# Reading a minibinder's interface with a bacterial DUF4143 protein

The starting design is a 64-residue minibinder that lays one strand and one helix against a bacterial DUF4143 domain-containing protein. Every structure and binding outcome here comes from computation, not experiment.

Target sequence: MMTCLAYCQERAKEFSCARQLVITLSDEEHCELDVFMLIDNQLALCIECKSGEYRQDIDRYVSLRKRLGLTGKKLVMCVAGLSDEHARGLTAMYDLTFVSEQGLLPHLRTLF

Starting binder: QIIDPIRFRMPSGNILFLIKTKKGFSLSYYDAKKNKIVKKEKLSKKISREMAVIVAMAFIAKVQ

Computed backbone of the complex, before any changes:
């Protein structure tokens, strides 16, 4: 994660970051975000890193993306152990971006 | 009436509330140590939801 933050900070004219947010969708639903970045006061980017089970969370993060008004490229689920092929399949199936740990930085490069 | 309230909870326990009403978006900032709202800010009625979230996140970045 620190390498990805440093990459974005170096490329941005204005850079703001918040870590470890919990966003409440309802009394019973919430989403954790490992990182929120605001780049050049225009690009809002949300990243959640999962090291375990993630499939039960997908619909909540789709709802979060919609509540925040973000496009699918701007809410990223980074899943440890996920293959690039599986990540591409999930990204095509859901309106979110899935990446492996190796795929996170390449994805961020496409946003600049 | 309130439409689409969003709560952003920080590790400190502080909470930023982003609230949409007929009058537009507003921010309310809860300080857990003081156990009260310590700042309120009204945003333009005409801003988009994405821009309102951007303003909210900029606020969070400043107070962390």
């Amino acid at each position: 994660m620190m390498t990805c933050l440093a990459y974005c900070q170096e490329r941005a004219k204005e850079f703001s970051c918040a870590r470890q947010l919990v966003i409440t969708l309802s009394d019973e639903e919430h989403c954790e975000l490992d990182v929120f970045m605001l780049i050049d006061n225009q690009l809002a980017l949300c990243i959640e890193c999962k090291s375990g089970e993630y499939r039960q969370d997908i619909d909540r993060y789709v709802s979060l993306r919609k509540r925040l008004g973000l496009t699918g490229k701007k809410l990223v689920m980074c899943v440890a152990g996920l293959s690039d092929e599986h990540a591409r399949g999930l990204t095509a199936m859901y309106d979110l971006t899935f990446v492996s740990e190796q795929g996170l930085l390449p994805h961020l490069r496409t946003l600049f | 009436q309130i439409i689409d309230p969003i709560r952003f909870r920080m590790p400190s326990g502080n909470i930023l509330f982003l609230i949409k009403t007929k009058k537009g978006f507003s921010l309310s900032y809860y300080d857990a140590k003081k156990n009260k709202i310590v700042k309120k800010e009204k945003l333009s009625k005409k801003i988009s939801r994405e821009m309102a979230v951007i303003v909210a996140m900029a606020f969070i970045a400043k107070v962390q």

The binder's first strand pairs with a target strand, R7 and R9 making backbone hydrogen bonds to target T24 and V22. Binder D4, P5 and I6 gather around target R67, while binder F8 rests on target I23 and L68. Along the binder's helix, V53, I54, M57 and I60 cover a hydrophobic patch formed by target L68, L38, F36 and L21, and binder E50 forms a salt bridge with target K74.

## The helix and its surroundings

Binder M51, on the helix, has no steady contact with the target. Does M51→R make the design bind better?

Result: No, predicted binding stays about the same. The arginine only grazes target N41, probably too peripheral a contact to matter. The starting design remains the current lead.

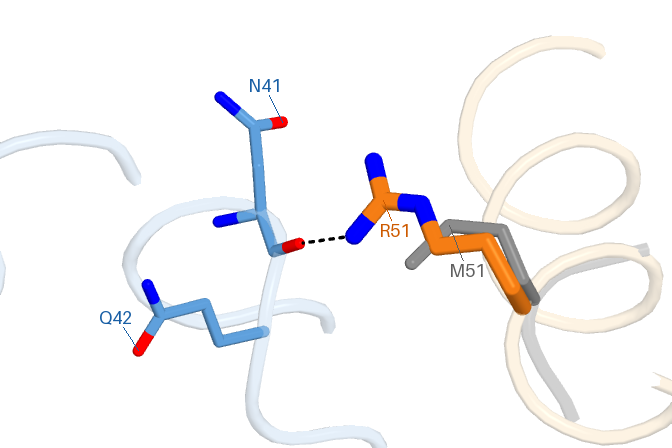
M51→R near target N41 and Q42, with the old side chain gray, the new one orange and target residues blue. These views use one predicted model apiece and draw its polar contacts as dashes; the text follows the consensus of the predictions, so the two can differ.

Further along the helix, M57 rests on target F36. Is the M57→I variant better, worse or the same as the current lead?

Result: About the same, by prediction. Isoleucine reaches target L38 and A44 as well as F36, and binder F8, E50 and I60 pick up contacts. These bring no clear advantage, and the substitution is not kept.

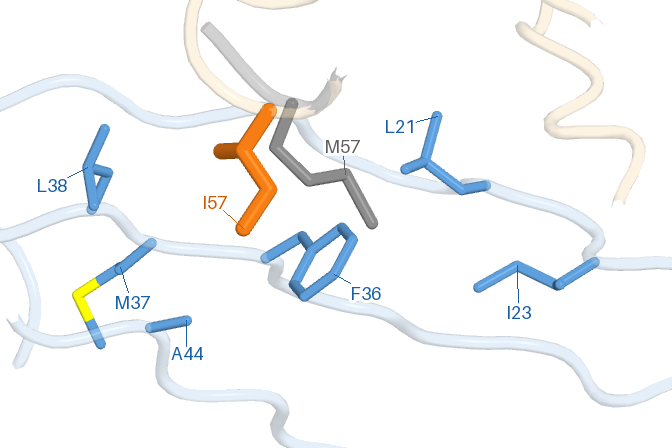
M57→I among target F36, L38 and A44.

Binder K39, on the fourth strand, has no steady target contact. On the helix, R49 grazes target R67, I54 meets target L38 and Q42, and M57 meets target F36. What does K39→R/R49→H/I54→L/M57→I do to binding?

Result: Improved predicted binding, and this variant becomes the current lead. H49 hydrogen-bonds to the backbone of target R67, L54 adds target A44, and I57 adds target L38, although binder E50 loses its salt bridge. The helix may fit more snugly, but no single substitution can be credited from this comparison.

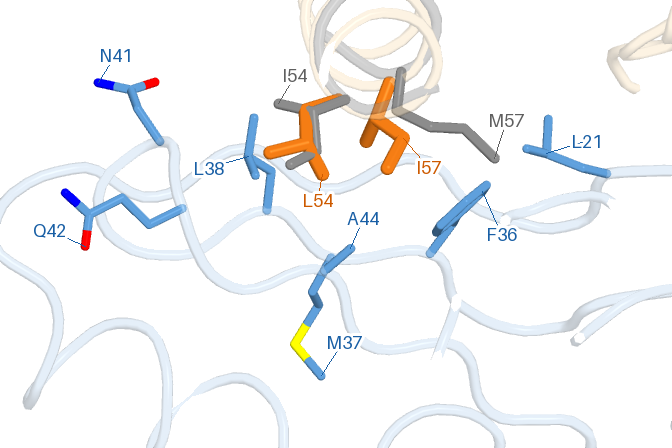
I54→L and M57→I against target F36, L38, Q42 and A44.

## Around target R67 and L68

In the current lead, binder D4 and H49 hydrogen-bond with target R67, binder R7 pairs with target T24, and the binder's last residue, Q64, bonds to the backbone of target R19. Does D4→W/R7→Y/H49→Y/Q64→Y strengthen binding?

Result: No, predicted binding is far worse. The binder cannot be placed reliably, so there are no new contacts to read. Bulky aromatics at these polar sites plausibly disrupt several anchors at once.

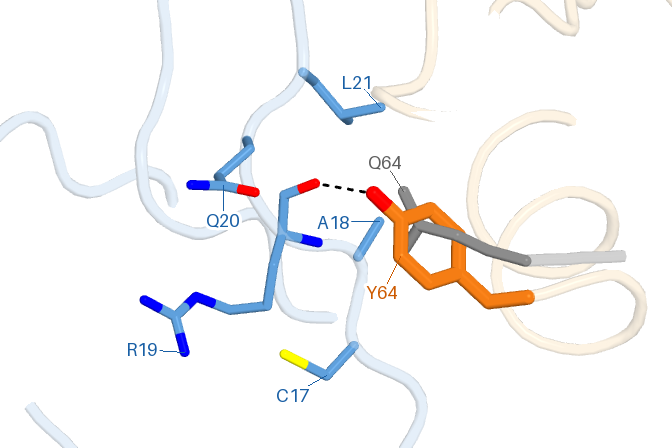
Q64→Y with target A18, R19 and Q20.

Binder D4 and H49 hold target R67, binder L54 touches target L38, Q42 and A44, and F25, on the binder's third strand, has no steady target contact. Is D4→S/F25→W/H49→K/L54→I better, worse or the same?

Result: Worse, as computed. S4 keeps the backbone hydrogen bond, but K49 merely brushes target K66 through G69, and I54 loses target A44. W25 stays out of the interface. The losses on the helix are plausible causes, though this variant does not separate them.

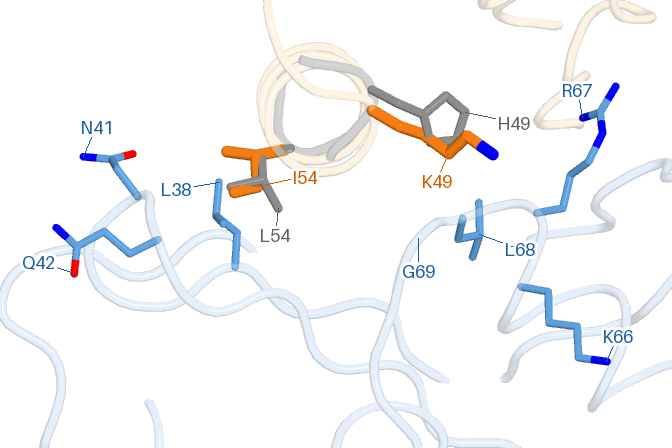
L54→I and H49→K with target L38, Q42 and K66 through G69.

F8, on the binder's first strand, sits against target I23, F36 and L68. How does binding respond to F8→I?

Result: Impaired binding is predicted. Isoleucine touches target L21 and I23 but gives up F36 and L68, and binder I60 loses target L21. The smaller side chain apparently cannot span the space that the ring fills.

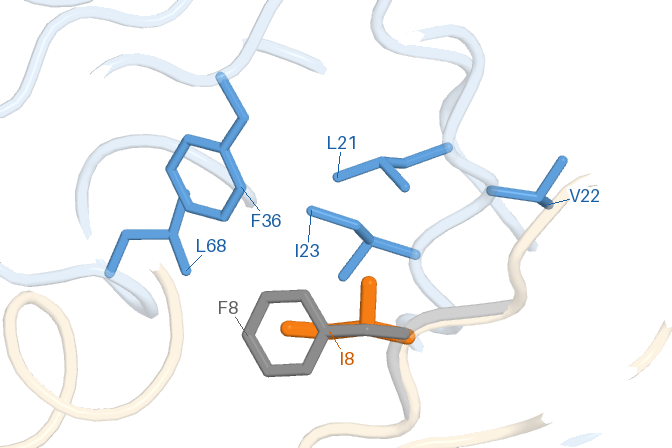
F8→I amid target L21, I23, F36 and L68.

On the same strand, P5 now only skims target T24 and R67. Does P5→Q make the design bind better?

Result: Yes, predicted binding goes up, and Q5 joins the current lead. It makes a backbone hydrogen bond to target R67, while binder D4 trades its own backbone bond to that arginine for a salt bridge. Binder L54 loses target A44. Removing proline's rigid ring may let the strand settle more favorably.

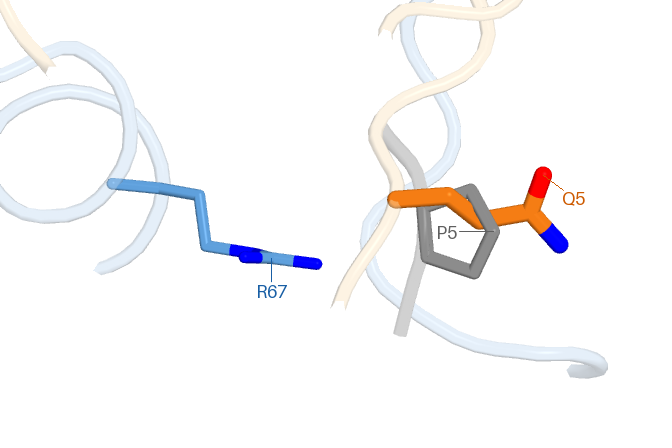
P5→Q beside target R67.

## The helix over target F36, L38 and G69

Binder L54 lies against target L38 and Q42. Is its isomer, in the L54→I variant, better, worse or the same?

Result: Worse in the prediction. Isoleucine touches the same target residues, so the contacts do not explain the loss. Shape may matter, and the result suggests that leucine contributed to the earlier combined gain.

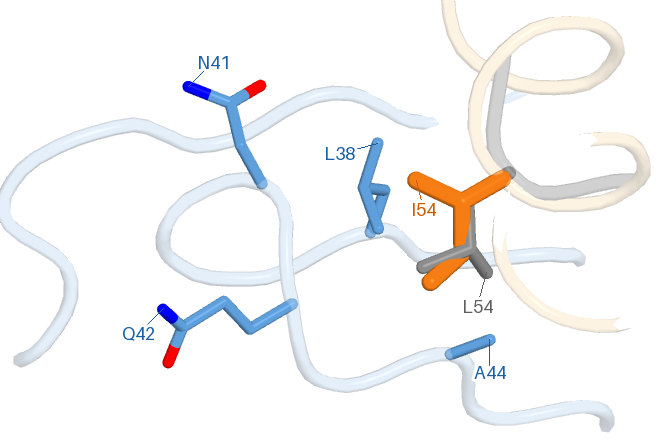
L54→I near target L38, Q42 and A44.

Binder M10, on the first strand, grazes target Q20 and L21, while binder I57 rests on target F36. What is the effect of M10→L/I57→Y?

Result: Severely impaired predicted binding. L10 grazes target L21, and Y57 reaches target F36, A44 and L68, but binder E50 and I60 lose target G69 and A18. A large ring with a polar hydroxyl may wedge the helix out of position, although M10→L could share the blame.

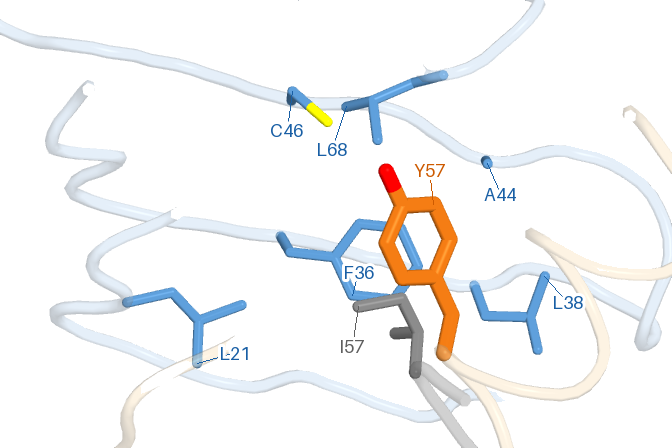
I57→Y among target F36, A44 and L68.

Binder E50, early in the helix, leans on target G69. Does the hydrophobic substitution E50→M improve binding?

Result: No, computed binding stays about the same. Methionine keeps target G69 and adds L70, but extra contact with this loop seems to be worth little. The current lead keeps E50.

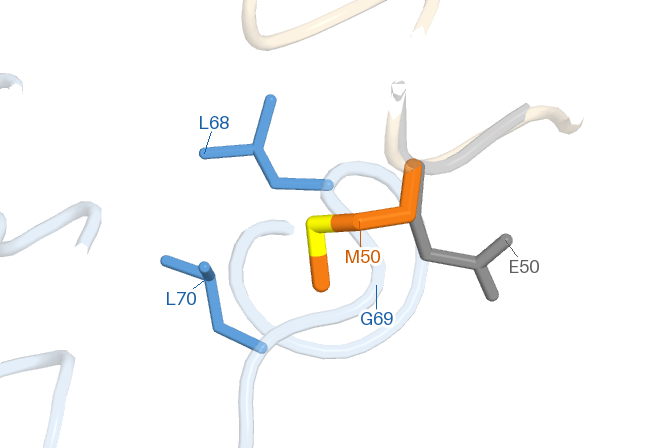
E50→M by target L68, G69 and L70.

Binder R39 has no steady target contact, H49 bonds to target R67, L54 meets target L38 and Q42, and I57 meets target F36. With Q5 in place, is the reversion R39→K/H49→R/L54→I/I57→M better, worse or the same?

Result: Worse, as modelled. K39 and I54 show no contact changes, and M57 adds target A44. R49 loses the hydrogen bond and puts a positive charge near target R67. Repulsion may contribute, but L54→I is already unfavorable alone.

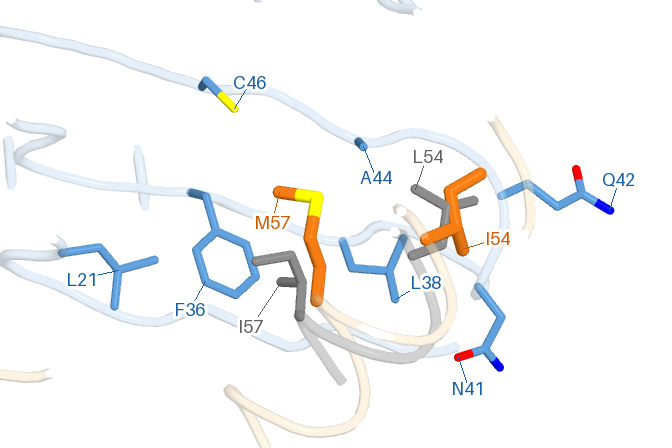
L54→I and I57→M against target F36, L38, Q42 and A44.

Binder E50 still touches target G69, and binder L54 still covers target L38 and Q42. What happens to binding with E50→K/L54→V?

Result: Essentially unchanged predicted binding, so neither substitution is kept. K50 brushes target Q42 and G69, and V54 retains only target L38. Valine branches at its beta carbon just as isoleucine does, so we cannot simply say that position 54 rejects such branching, though the lysine may be masking a cost.

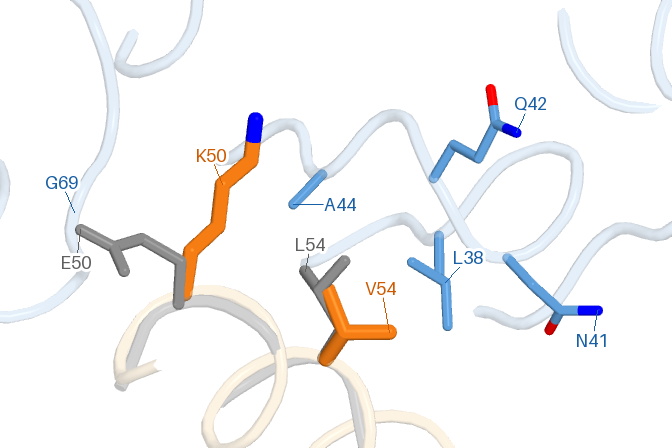
L54→V and E50→K with target L38, Q42 and G69.

## The paired strand and the binder's tail

Binder I6 lies against target R67, and the terminal Q64 touches target A18 while bonding to the backbone of target R19. Does I6→E/Q64→M give tighter binding?

Result: No, it is predicted to bind far worse, and it sits differently on the target. E6 only skims target S26 and R67, while M64 moves to target L21 without the hydrogen bond. Weakening both ends of the interface may explain the shift. Placing an acid near an arginine does not guarantee a salt bridge.

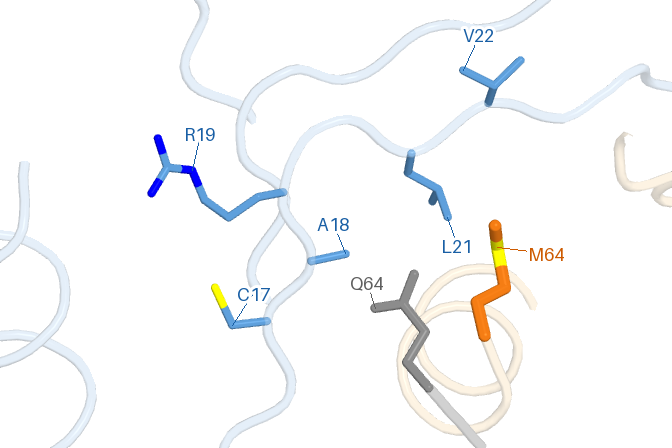
Q64→M near target A18, R19 and L21.

Binder D4 forms a salt bridge with target R67. Is D4→N, which removes the charge, better, worse or the same?

Result: About the same in the model, and D4 stays. Asparagine hydrogen-bonds to target R67, and binder A61 gains target C17. A neutral polar partner appears sufficient here.

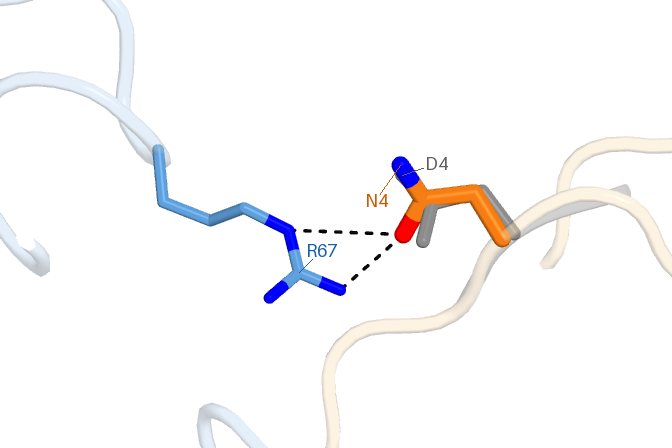
D4→N beside target R67.

Binder R9 pairs backbone to backbone with target V22 and also rests against it. What does the charge reversal R9→E do?

Result: Predicted binding is largely unchanged, and R9 stays. Glutamate loses the packing but preserves the backbone bond, and binder A61 again gains target C17. The main chain probably does most of the work at this position.

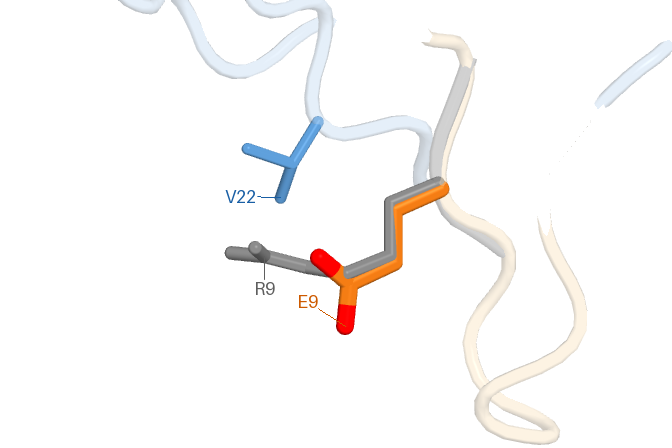
R9→E alongside target V22.

## The hydrophobic patch and its rim

In the current lead, binder F8 contacts target I23 and L68. Does F8→L make the design bind better?

Result: No, it is expected to bind worse. Leucine holds target I23 but loses L68, even as binder L54 regains target A44. Both aliphatic replacements at position 8 lose target L68, which suggests that the ring's reach matters.

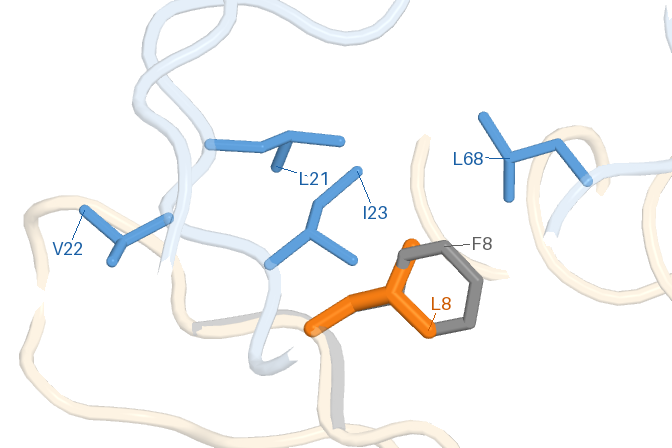
F8→L with target I23 and L68.

Binder P11, in the loop after the first strand, touches target Q20, and binder I57 touches target F36. Is P11→K/I57→L better, worse or the same?

Result: Worse, by prediction. K11 adds a hydrogen bond to target Q20 and L57 keeps target F36, but binder I60 loses target A18. A looser loop or a shifted helix could outweigh the new bond, and this variant cannot tell us which.

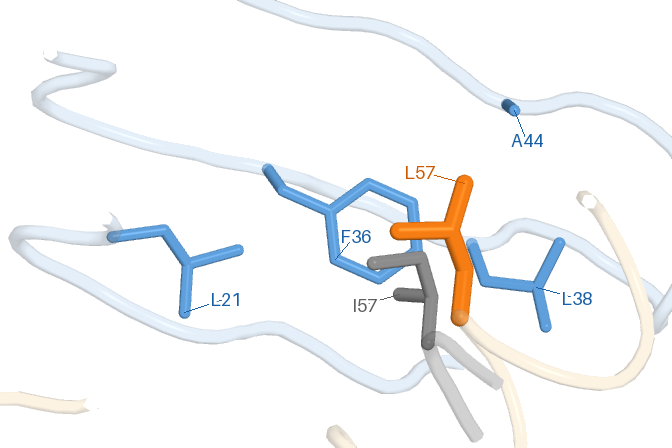
I57→L among target L21, F36, L38 and A44.

On the binder's helix, E50 leans on target G69 and A58 only just reaches target L38. How does E50→K/A58→P affect binding?

Result: Improved binding is predicted, and both substitutions enter the current lead. P58 settles against target L38, while K50 only grazes target G69. Binder F8 and V53 gain target F36, binder I57 gains target M37, and binder L54 loses target Q42. Proline usually disturbs helices, but here it may reshape this one toward the patch. It is never tried alone, so the credit stays with the pair.

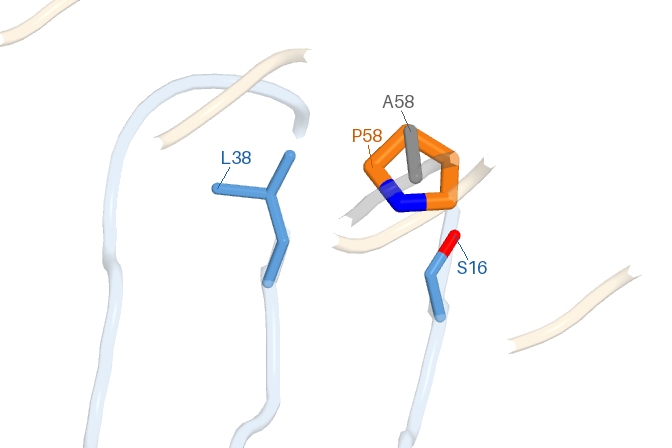
A58→P near target S16 and L38.

Neither F17, on the binder's second strand, nor M51, on its helix, has a steady target contact. Does F17→L/M51→R improve binding?

Result: No, predicted binding stays about the same, and the current lead stands. L17 remains outside the interface, and R51 hydrogen-bonds to the backbone of target N41. A bond at the rim probably gains little over bonding to water.

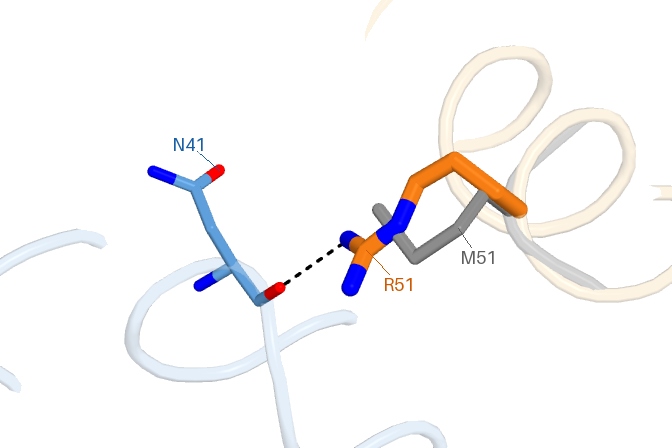
M51→R beside target N41.

## What this target wants from a binder

The best design carries P5→Q/K39→R/R49→H/E50→K/I54→L/M57→I/A58→P. It is predicted to bind far better than the start, and its interface is modelled with confidence.

Final binder: QIIDQIRFRMPSGNILFLIKTKKGFSLSYYDAKKNKIVRKEKLSKKISHKMAVLVAIPFIAKVQ

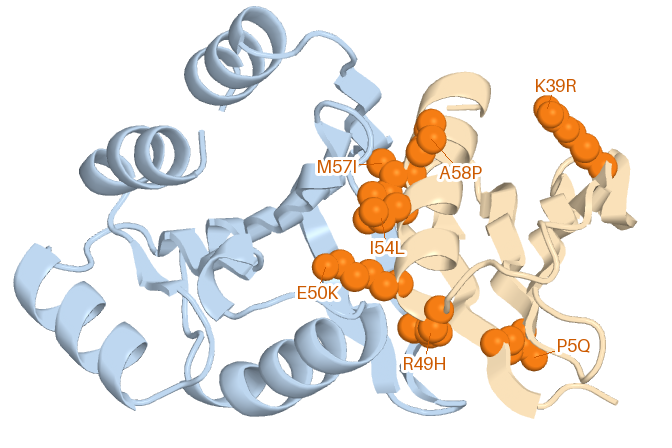
The final complex, with the target pale blue, the binder pale orange and side chains that differ from the start as orange spheres.

The predictions favor a binder strand whose backbone at positions 7 and 9 pairs with target T24 and V22, with phenylalanine at position 8 reaching target I23, F36 and L68. Around target R67, they favor aspartate or asparagine at binder position 4, glutamine over proline at 5 and, on evidence from combined substitutions only, isoleucine at 6 and histidine at 49.

On the binder's helix, they favor moderately sized hydrophobic side chains over target F36 and L38: leucine rather than isoleucine at 54, isoleucine or methionine at 57, and proline at 58 when accompanied by K50. Binder V53, I60 and A61 complete this face but are never varied, and Q64 offers a polar tip to the backbone of target R19. Side chains at binder positions 9, 50 and 51 appear more tolerant.

The predictions argue against shrinking binder F8 and, less separably, against tyrosine at 57, lysine or arginine at 49, aromatics across the polar anchors, or replacing I6 and Q64 together. Added contacts alone are a poor guide, and the favored designs keep both strand and helix seated.